# Nanobody edits against a Bacillota ASCH domain-containing protein

Target, an ASCH domain-containing protein from Bacillota: MFALNFQSSHHEELLQSRIKNCTVRLGDLREVYAENSLVWITFGKKLSPRKKMYQAIIDKIHIKKFSQLTAEDLVHQNPTITTTEELIKFFETLYAKSISPNDIVSVIYFSEVLGE

Starting nanobody (VHH): QVQLQESGGGLVQAGGSLRLSCAASGNIFRYYDNGWYRQAPGKEREFVAAIDSGGSTGYADSVKGRFTISRDNAKNTVYLQMNSLKPEDTAVYYCASIDLMYWGQGTQVTVSS

Predicted starting complex, target first:
């Protein structure tokens, strides 16, 4: 079972409240994540151990260019990043590399698996 | 498909050195954190070291100053240089894609006294 890891303290709060249900990731991650598969939702800052929070099912995975991201894709990902240009700048900082609007992302929708 | 291949394990005397290598598959390597975990018999798997795509590093306290993680982006390879080895470092060492919580098959490191 693979994991979806989240790094920011804001994302940790959203995940603990179970509000967050979408993430945008650099690259085509279909070799790792498949629709209807189980994943661990985890939290851990870069270069640190990861903590398991809960299990989820991948509902949908869409492969898009940054330029093809919709407001709906962004609203569930991070409410403090409301435009594609902001997301590109955030990813450039996070990955320490230049990013083009034509670069590929995976838009991953997921739902918590309730254990009780 | 995600693949991690460890090499470089073996038997070494205390105070000695060993260098582990991990060849990682394609596009995942350059975007995400990679590193090493280890598991001694009867213990849980524990974090050892991590390196990000920009070369920043993190270490467990038990290995700081003795172990060095590095990367070669041209070869999609992560290294763990282990110096001043102690019997307590004896474990199976797993290369990891840390963000995915995904491990390779592991390589045995045995440090004799």
């Amino acid at each position: 079972m693979f994991a979806l890891n989240f790094q920011s303290s804001h994302h940790e709060e959203l995940l603990q409240s179970r509000i967050k249900n979408c993430t945008v990731r650099l690259g085509d991650l279909r070799e790792v994540y498949a629709e209807n598969s189980l994943v661990w939702i985890t939290f851990g800052k870069k270069l640190s151990p990861r903590k398991k929070m809960y299990q989820a099912i991948i509902d949908k995975i869409h492969i898009k260019k940054f330029s093809q991201l919709t407001a709906e894709d962004l609203v569930h990902q991070n409410p403090t990043i409301t435009t594609t240009e902001e997301l590109i700048k955030f990813f450039e900082t996070l990955y320490a590399k230049s990013i083009s609007p034509n670069d590929i992302v995976s838009v991953i929708y997921f739902s918590e698996v309730l254990g009780e | 498909q995600v693949q991690l291949q460890e090499s470089g394990g073996g038997l070494v005397q205390a105070g000695g050195s060993l260098r582990l290598s991990c060849a990682a598959s394609g596009n995942i390597f350059r975007y995400y954190d990679n590193g090493w975990y280890r598991q001694a018999p009867g213990k849980e798997r524990e974090f050892v070291a991590a390196i990000d795509s920009g070369g920043s590093t993190g270490y467990a306290d038990s290995v700081k100053g003795r172990f060095t993680i590095s990367r070669d982006n041209a070869k999609n390879t992560v290294y763990l240089q282990m110096n001043s080895l102690k019997p307590e470092d004896t474990a199976v060492y797993y290369c990891a894609s840390i963000d995915l919580m995904y491990w390779g098959q592991g390589t045995q490191v045995t440090v004799s006294s």

In the starting model, the binder's CDR3 lay against target F2, A3, V32, T42, R50 and K52. CDR1 reached target L26, L29, V32 and Y95, while CDR2 rested on target K46 and L47. Binder D33 formed salt bridges with target K46 and R50, and binder D99 with R50.

All structures and outcomes here were computed, not measured. Numbering is sequential along each chain, without an antibody scheme. Every edit was made to the binder, and each variant was compared with the incumbent, the best design up to that point.

## 1. R30K and Y31F

Think of R30K with Y31F as neutral for predicted binding. In CDR1, R30 had sat near the like charge of target K97, whereas K30 had no steady partner. Y31 had packed on target L26, and F31 only grazed target K97. Relief from repulsion may have offset lost packing. The starting design remained the incumbent.

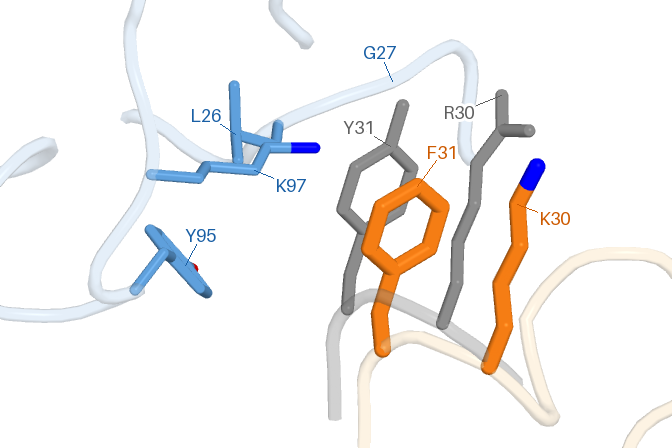
R30K and Y31F near target L26, G27, Y95 and K97, with old side chains gray, new ones orange and target residues blue. The close-ups each come from a single predicted structure, whose polar contacts are dashed; the text goes by what most predictions agree on, which may be fewer bonds.

## 2. L100D and Y102V

The L100D and Y102V edits compromised predicted affinity and were dropped. In CDR3, L100 had packed on target F2 and V32 and hydrogen-bonded to target A3, backbone to backbone. Y102 had also rested on F2. The variant could not be placed reliably, perhaps because a carboxylate suited this nonpolar patch poorly, although the smaller valine may have contributed.

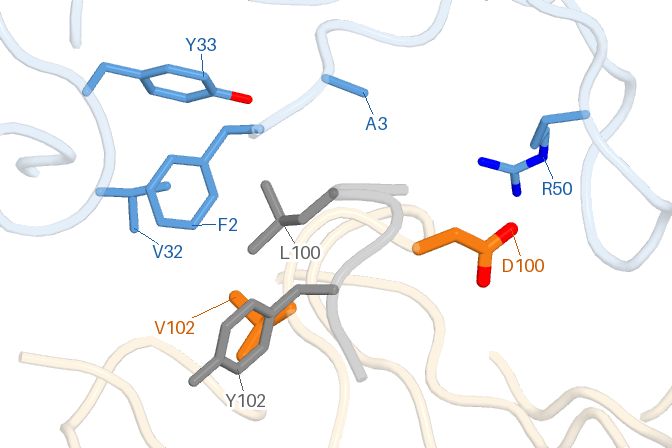
L100D and Y102V with target F2, A3, V32, Y33 and R50.

## 3. L100I and M101L

After L100I and M101L, the modelled interface was plausibly more stable, and this variant became the incumbent. Both CDR3 positions kept their partners: target F2, V32 and the A3 backbone for I100, and target A3, T42, R50 and K52 for L101. Elsewhere, binder V2 gained packing on target F2, and binder N27 bonded to the target D28 backbone. The new hydrophobic shapes may have fitted more snugly, but neither edit was tested alone.

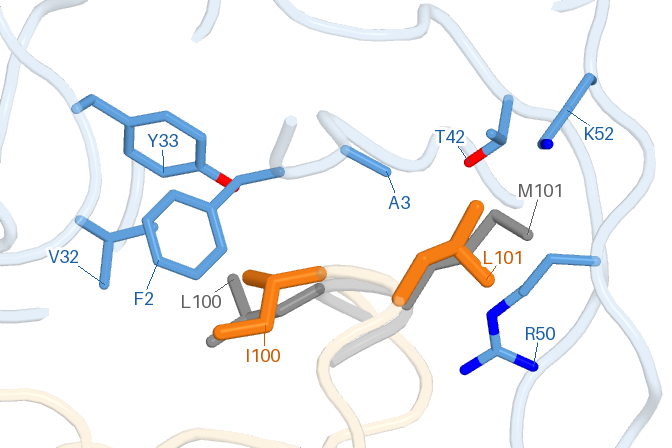
L100I and M101L with target F2, A3, V32, Y33, T42, R50 and K52.

## 4. I51F

I51F is worth a look because it did not move predicted binding. Either side chain at this CDR2 position only brushed target L47, which probably left the ring little to do. Other parts of the binder gained packing on target L29 and Y95 but lost contacts with target L47 and P49. The incumbent stayed.

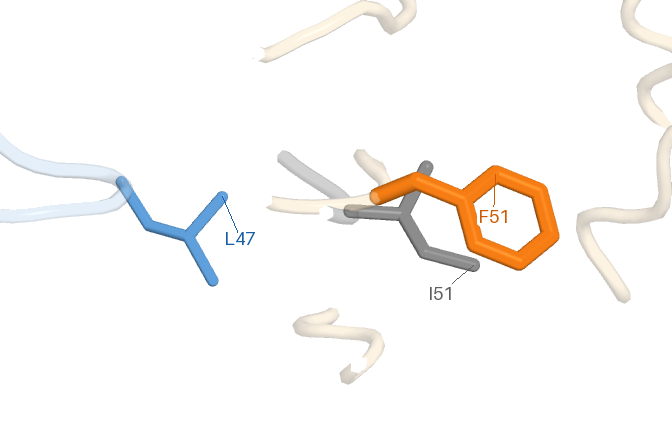
I51F beside target L47.

## 5. A50T and I98R

As a result of A50T and I98R, predicted affinity fell sharply, and both were discarded. A50 in CDR2 had packed on target L47, and I98 in CDR3 on target R50. No dependable binding arrangement emerged. The new arginine may have repelled R50, or threonine may have crowded L47.

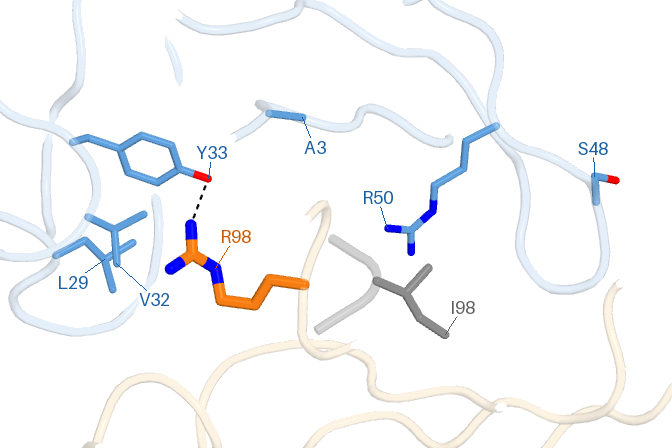
I98R with target A3, L29, V32, Y33, S48 and R50.

## 6. N27V and L101T

Judged against the incumbent, N27V with L101T conferred greatly diminished predicted binding and was set aside. N27 in CDR1 had bonded to the target D28 backbone, which a valine side chain cannot do. L101 had covered target A3, T42, R50 and K52, a surface that short, polar threonine probably could not span. The model found no convincing placement, and the two effects could not be separated.

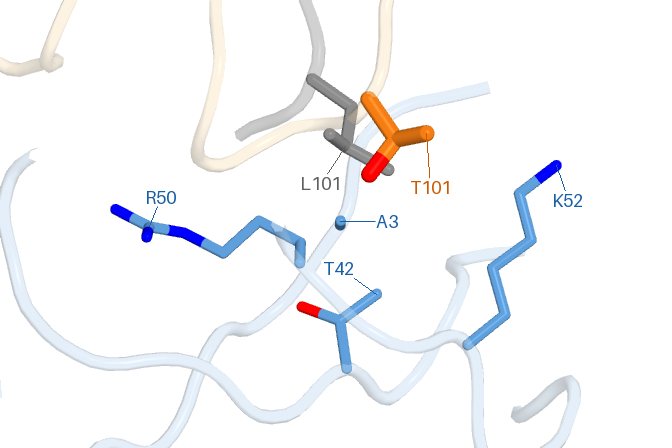
L101T with target A3, T42, R50 and K52.

## 7. Y31W and D99E

Think of Y31W with D99E as a predicted downgrade, so neither was kept. W31 retained tyrosine's packing on target L26 but exchanged target G27 for K97. In CDR3, the longer E99 preserved the salt bridge to target R50 and also reached target R25. However, binder V2 left target F2, and binder N27 lost its bond to target D28. Those losses may have outweighed the extra charge pairing.

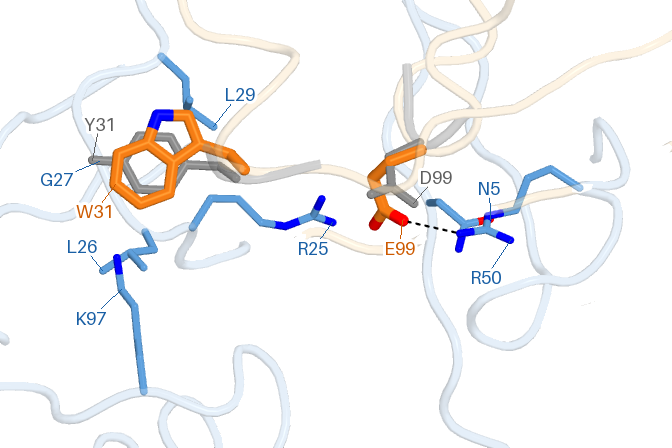
Y31W and D99E with target N5, R25, L26, G27, L29, R50 and K97.

## 8. Y32I and I100K

The Y32I and I100K edits severely compromised predicted affinity, leaving the incumbent in place. Y32 in CDR1 had packed on target L29, and I100 on target F2 and V32. The variant's position on the target was uncertain. Like aspartate earlier, lysine brought charge to a hydrophobic patch, a likely cost, though removing the ring at binder position 32 could also have mattered.

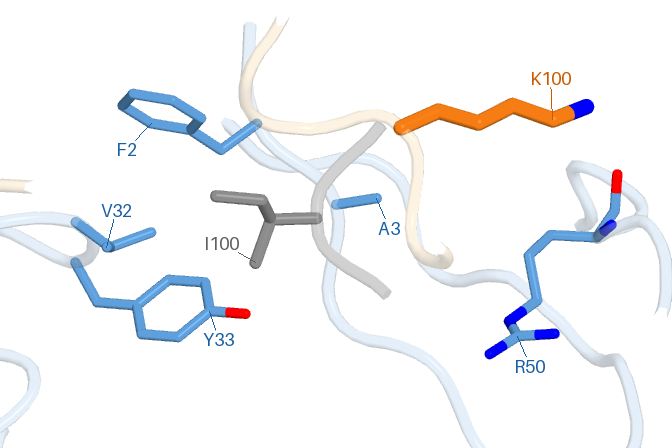
I100K, with the variant laid onto the earlier design's pose, near target F2, A3, V32, Y33 and R50.

## 9. Y31S and I100T

After Y31S and I100T, the modelled interface was plausibly far less stable, and the pair was rejected. Y31 had lain on target L26 and G27, and I100 on target F2 and V32. No trustworthy complex was obtained. Threonine kept isoleucine's branching, but both replacements were smaller and more polar, suggesting that too much nonpolar surface had gone.

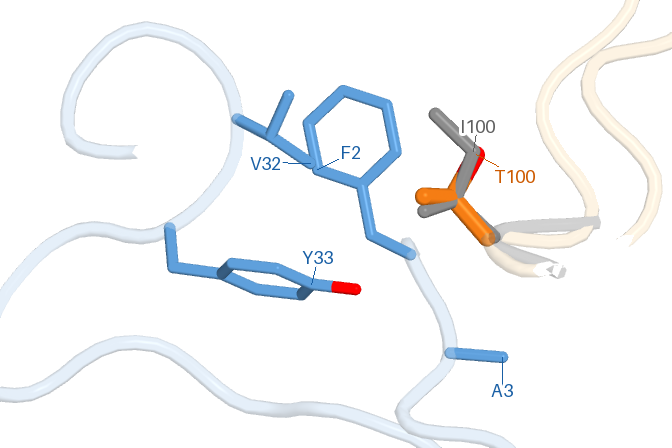
I100T with target F2, A3, V32 and Y33.

## 10. G58N and I100G

G58N with I100G merits a look because it impaired predicted binding, and it was not retained. In CDR2, G58 had hardly reached target L47, whereas N58 packed on it and hydrogen-bonded to its backbone and to target S48. G100 lost the contacts with target F2, V32 and A3, merely skimming target K52. The binder shifted, and its Y31 moved from target L26 to F2, E31 and V32. The new bonds apparently could not replace the CDR3 anchor.

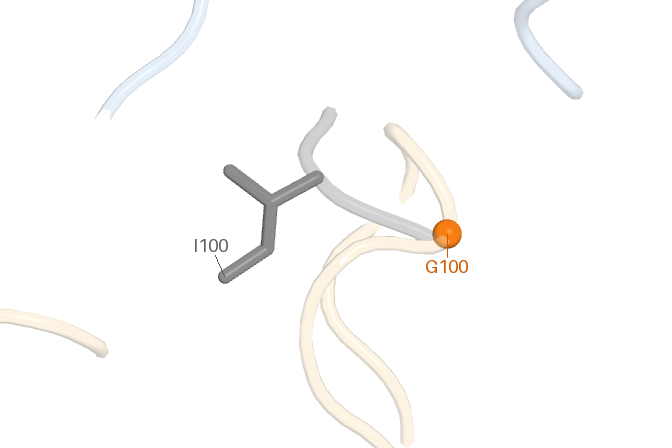
I100G, with the old binder laid onto the new pose and no target residue close enough to draw.

## 11. Y32F

As a result of Y32F, predicted affinity was gained, and the variant became the incumbent. Tyrosine had packed on target L29; phenylalanine kept that contact and added target V32. Removing the hydroxyl probably let the ring settle between these aliphatic side chains. Binder N27 lost its bond to target D28, so that bond appeared dispensable.

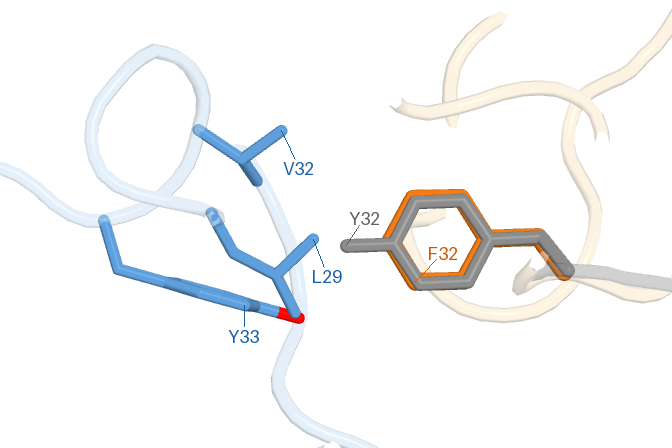
Y32F with target L29, V32 and Y33.

## 12. F32Y and D52H

Judged against the incumbent, F32Y with D52H conferred diminished predicted binding and was dropped. The restored tyrosine gave up target V32. In CDR2, D52 had packed on target K46 and L47 and formed a salt bridge with K46. H52 kept the K46 packing and bonded to the target L94 backbone, but lost the rest. Since tyrosine had already proved less favorable, the decline could not be pinned on histidine.

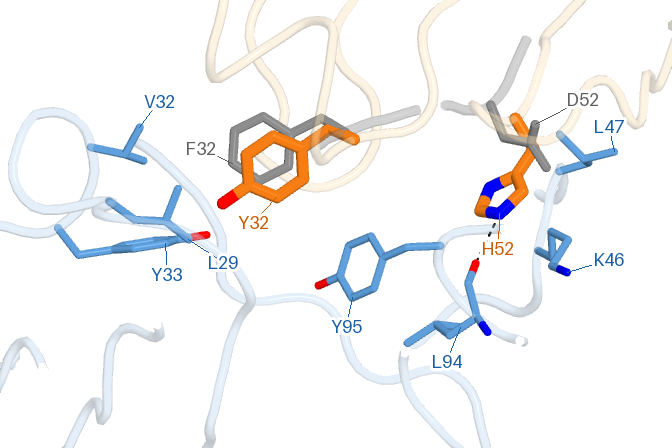
F32Y and D52H with target L29, V32, Y33, K46, L47, L94 and Y95.

## 13. F29L and S53V

Think of F29L with S53V as a predicted upgrade, and both were carried forward. Binder position 29, in CDR1, had no steady target contact before or after. In CDR2, S53 had only grazed target Y95, whereas V53 packed on the target's helical L94 and Y95. Binder G54 gained a backbone bond with L94, and binder D99 met target N5, while several contacts with target L47 and P49 disappeared. Hydrophobic packing on the helix was a plausible explanation, although F29L could have acted indirectly.

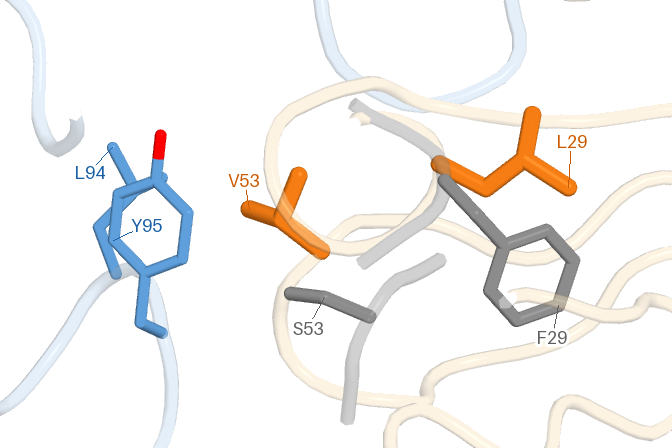
F29L and S53V with target L94 and Y95.

## 14. I51F and S56L

The I51F and S56L edits spared predicted affinity, and the incumbent stood. Neither CDR2 position engaged the target steadily with either side chain, so the added bulk probably went unused. Elsewhere, binder N27 bonded to target D28 and E31, binder L101 traded target R50 for W40, and binder D99 left target N5.

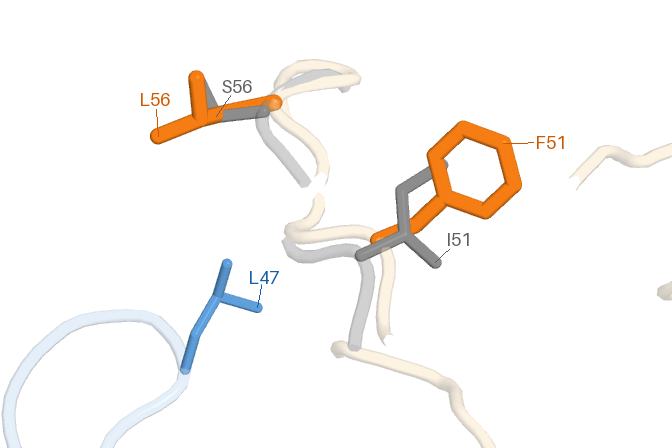
I51F and S56L with target L47.

## 15. I98W and I100F

After I98W and I100F, the modelled interface was plausibly less stable, so neither survived. The CDR3 positions exchanged partners: W98 moved from target R50 to F2 and V32, while F100 went the opposite way and lost the backbone bond to target A3. The bulky rings seemed to have disturbed the loop's alignment with the target strand.

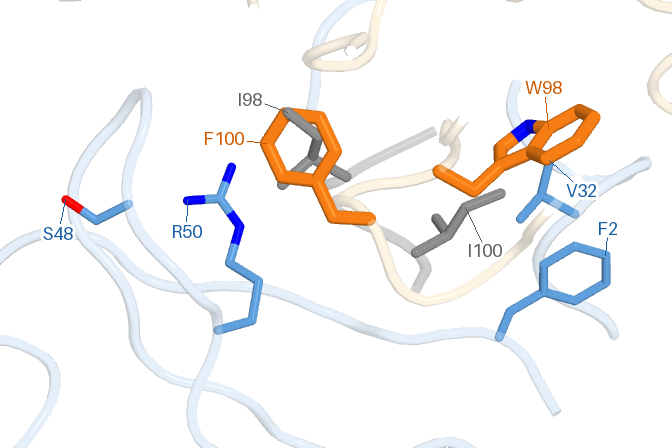
I98W and I100F, with the old binder laid onto the new pose, near target F2, V32, S48 and R50.

## 16. G58N and I98L

G58N with I98L deserves a look because it impaired predicted binding, and it was not adopted. N58 packed on target L47, which glycine had only brushed, and L98 rested on target R50 as isoleucine had. Binder D99 lost its packing on target N5. These modest changes did not clearly explain the decline.

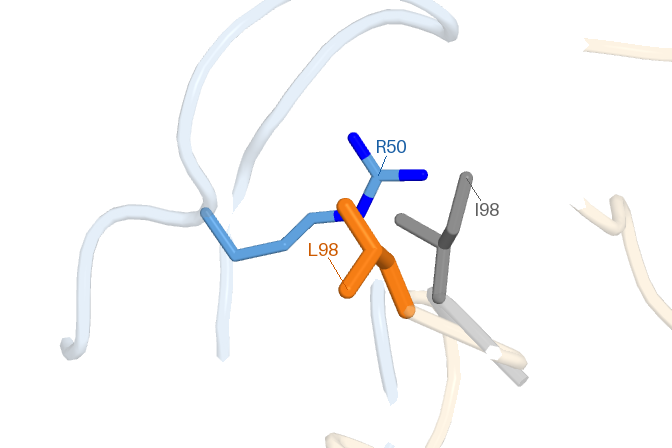
I98L beside target R50.

## The final design and what the target wants

The best design was variant 13, carrying F29L, Y32F, S53V, L100I and M101L. Its predicted binding was far better than the start's, with moderate confidence in the modelled interface.

Final sequence: QVQLQESGGGLVQAGGSLRLSCAASGNILRYFDNGWYRQAPGKEREFVAAIDVGGSTGYADSVKGRFTISRDNAKNTVYLQMNSLKPEDTAVYYCASIDILYWGQGTQVTVSS

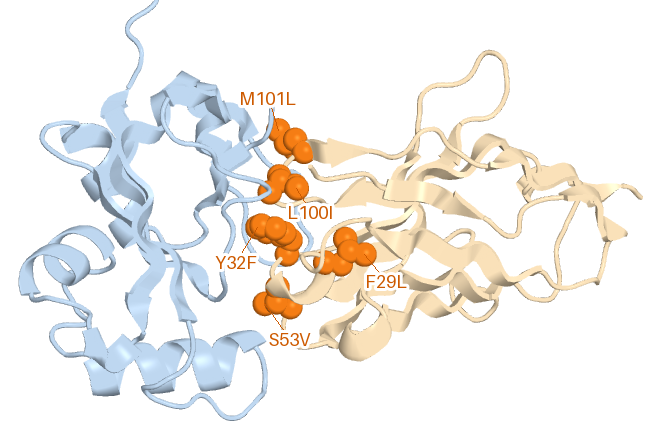
The final complex, with the target pale blue, the binder pale orange and side chains that differ from the start as orange spheres.

The predictions favored a hydrophobic CDR3 anchor: binder I100 against target F2 and V32, its backbone bonded to target A3, and binder L101 across target A3, R50 and K52. Around it, they favored binder F32 on target L29 and V32, the only gain traced to a single edit, and binder V53 on target L94 and Y95. The best model also kept an aromatic at binder position 31 near target L26, with binder I98 and the acidic D33 and D99 meeting target R50.

The predictions argued against charged, polar, tiny or aromatic residues at binder position 100, threonine at 101, replacing I98, and asparagine at 58, though all of these came paired with other edits. Extra bulk at binder positions 51 and 56 brought no predicted benefit, and added polar contacts did not reliably help.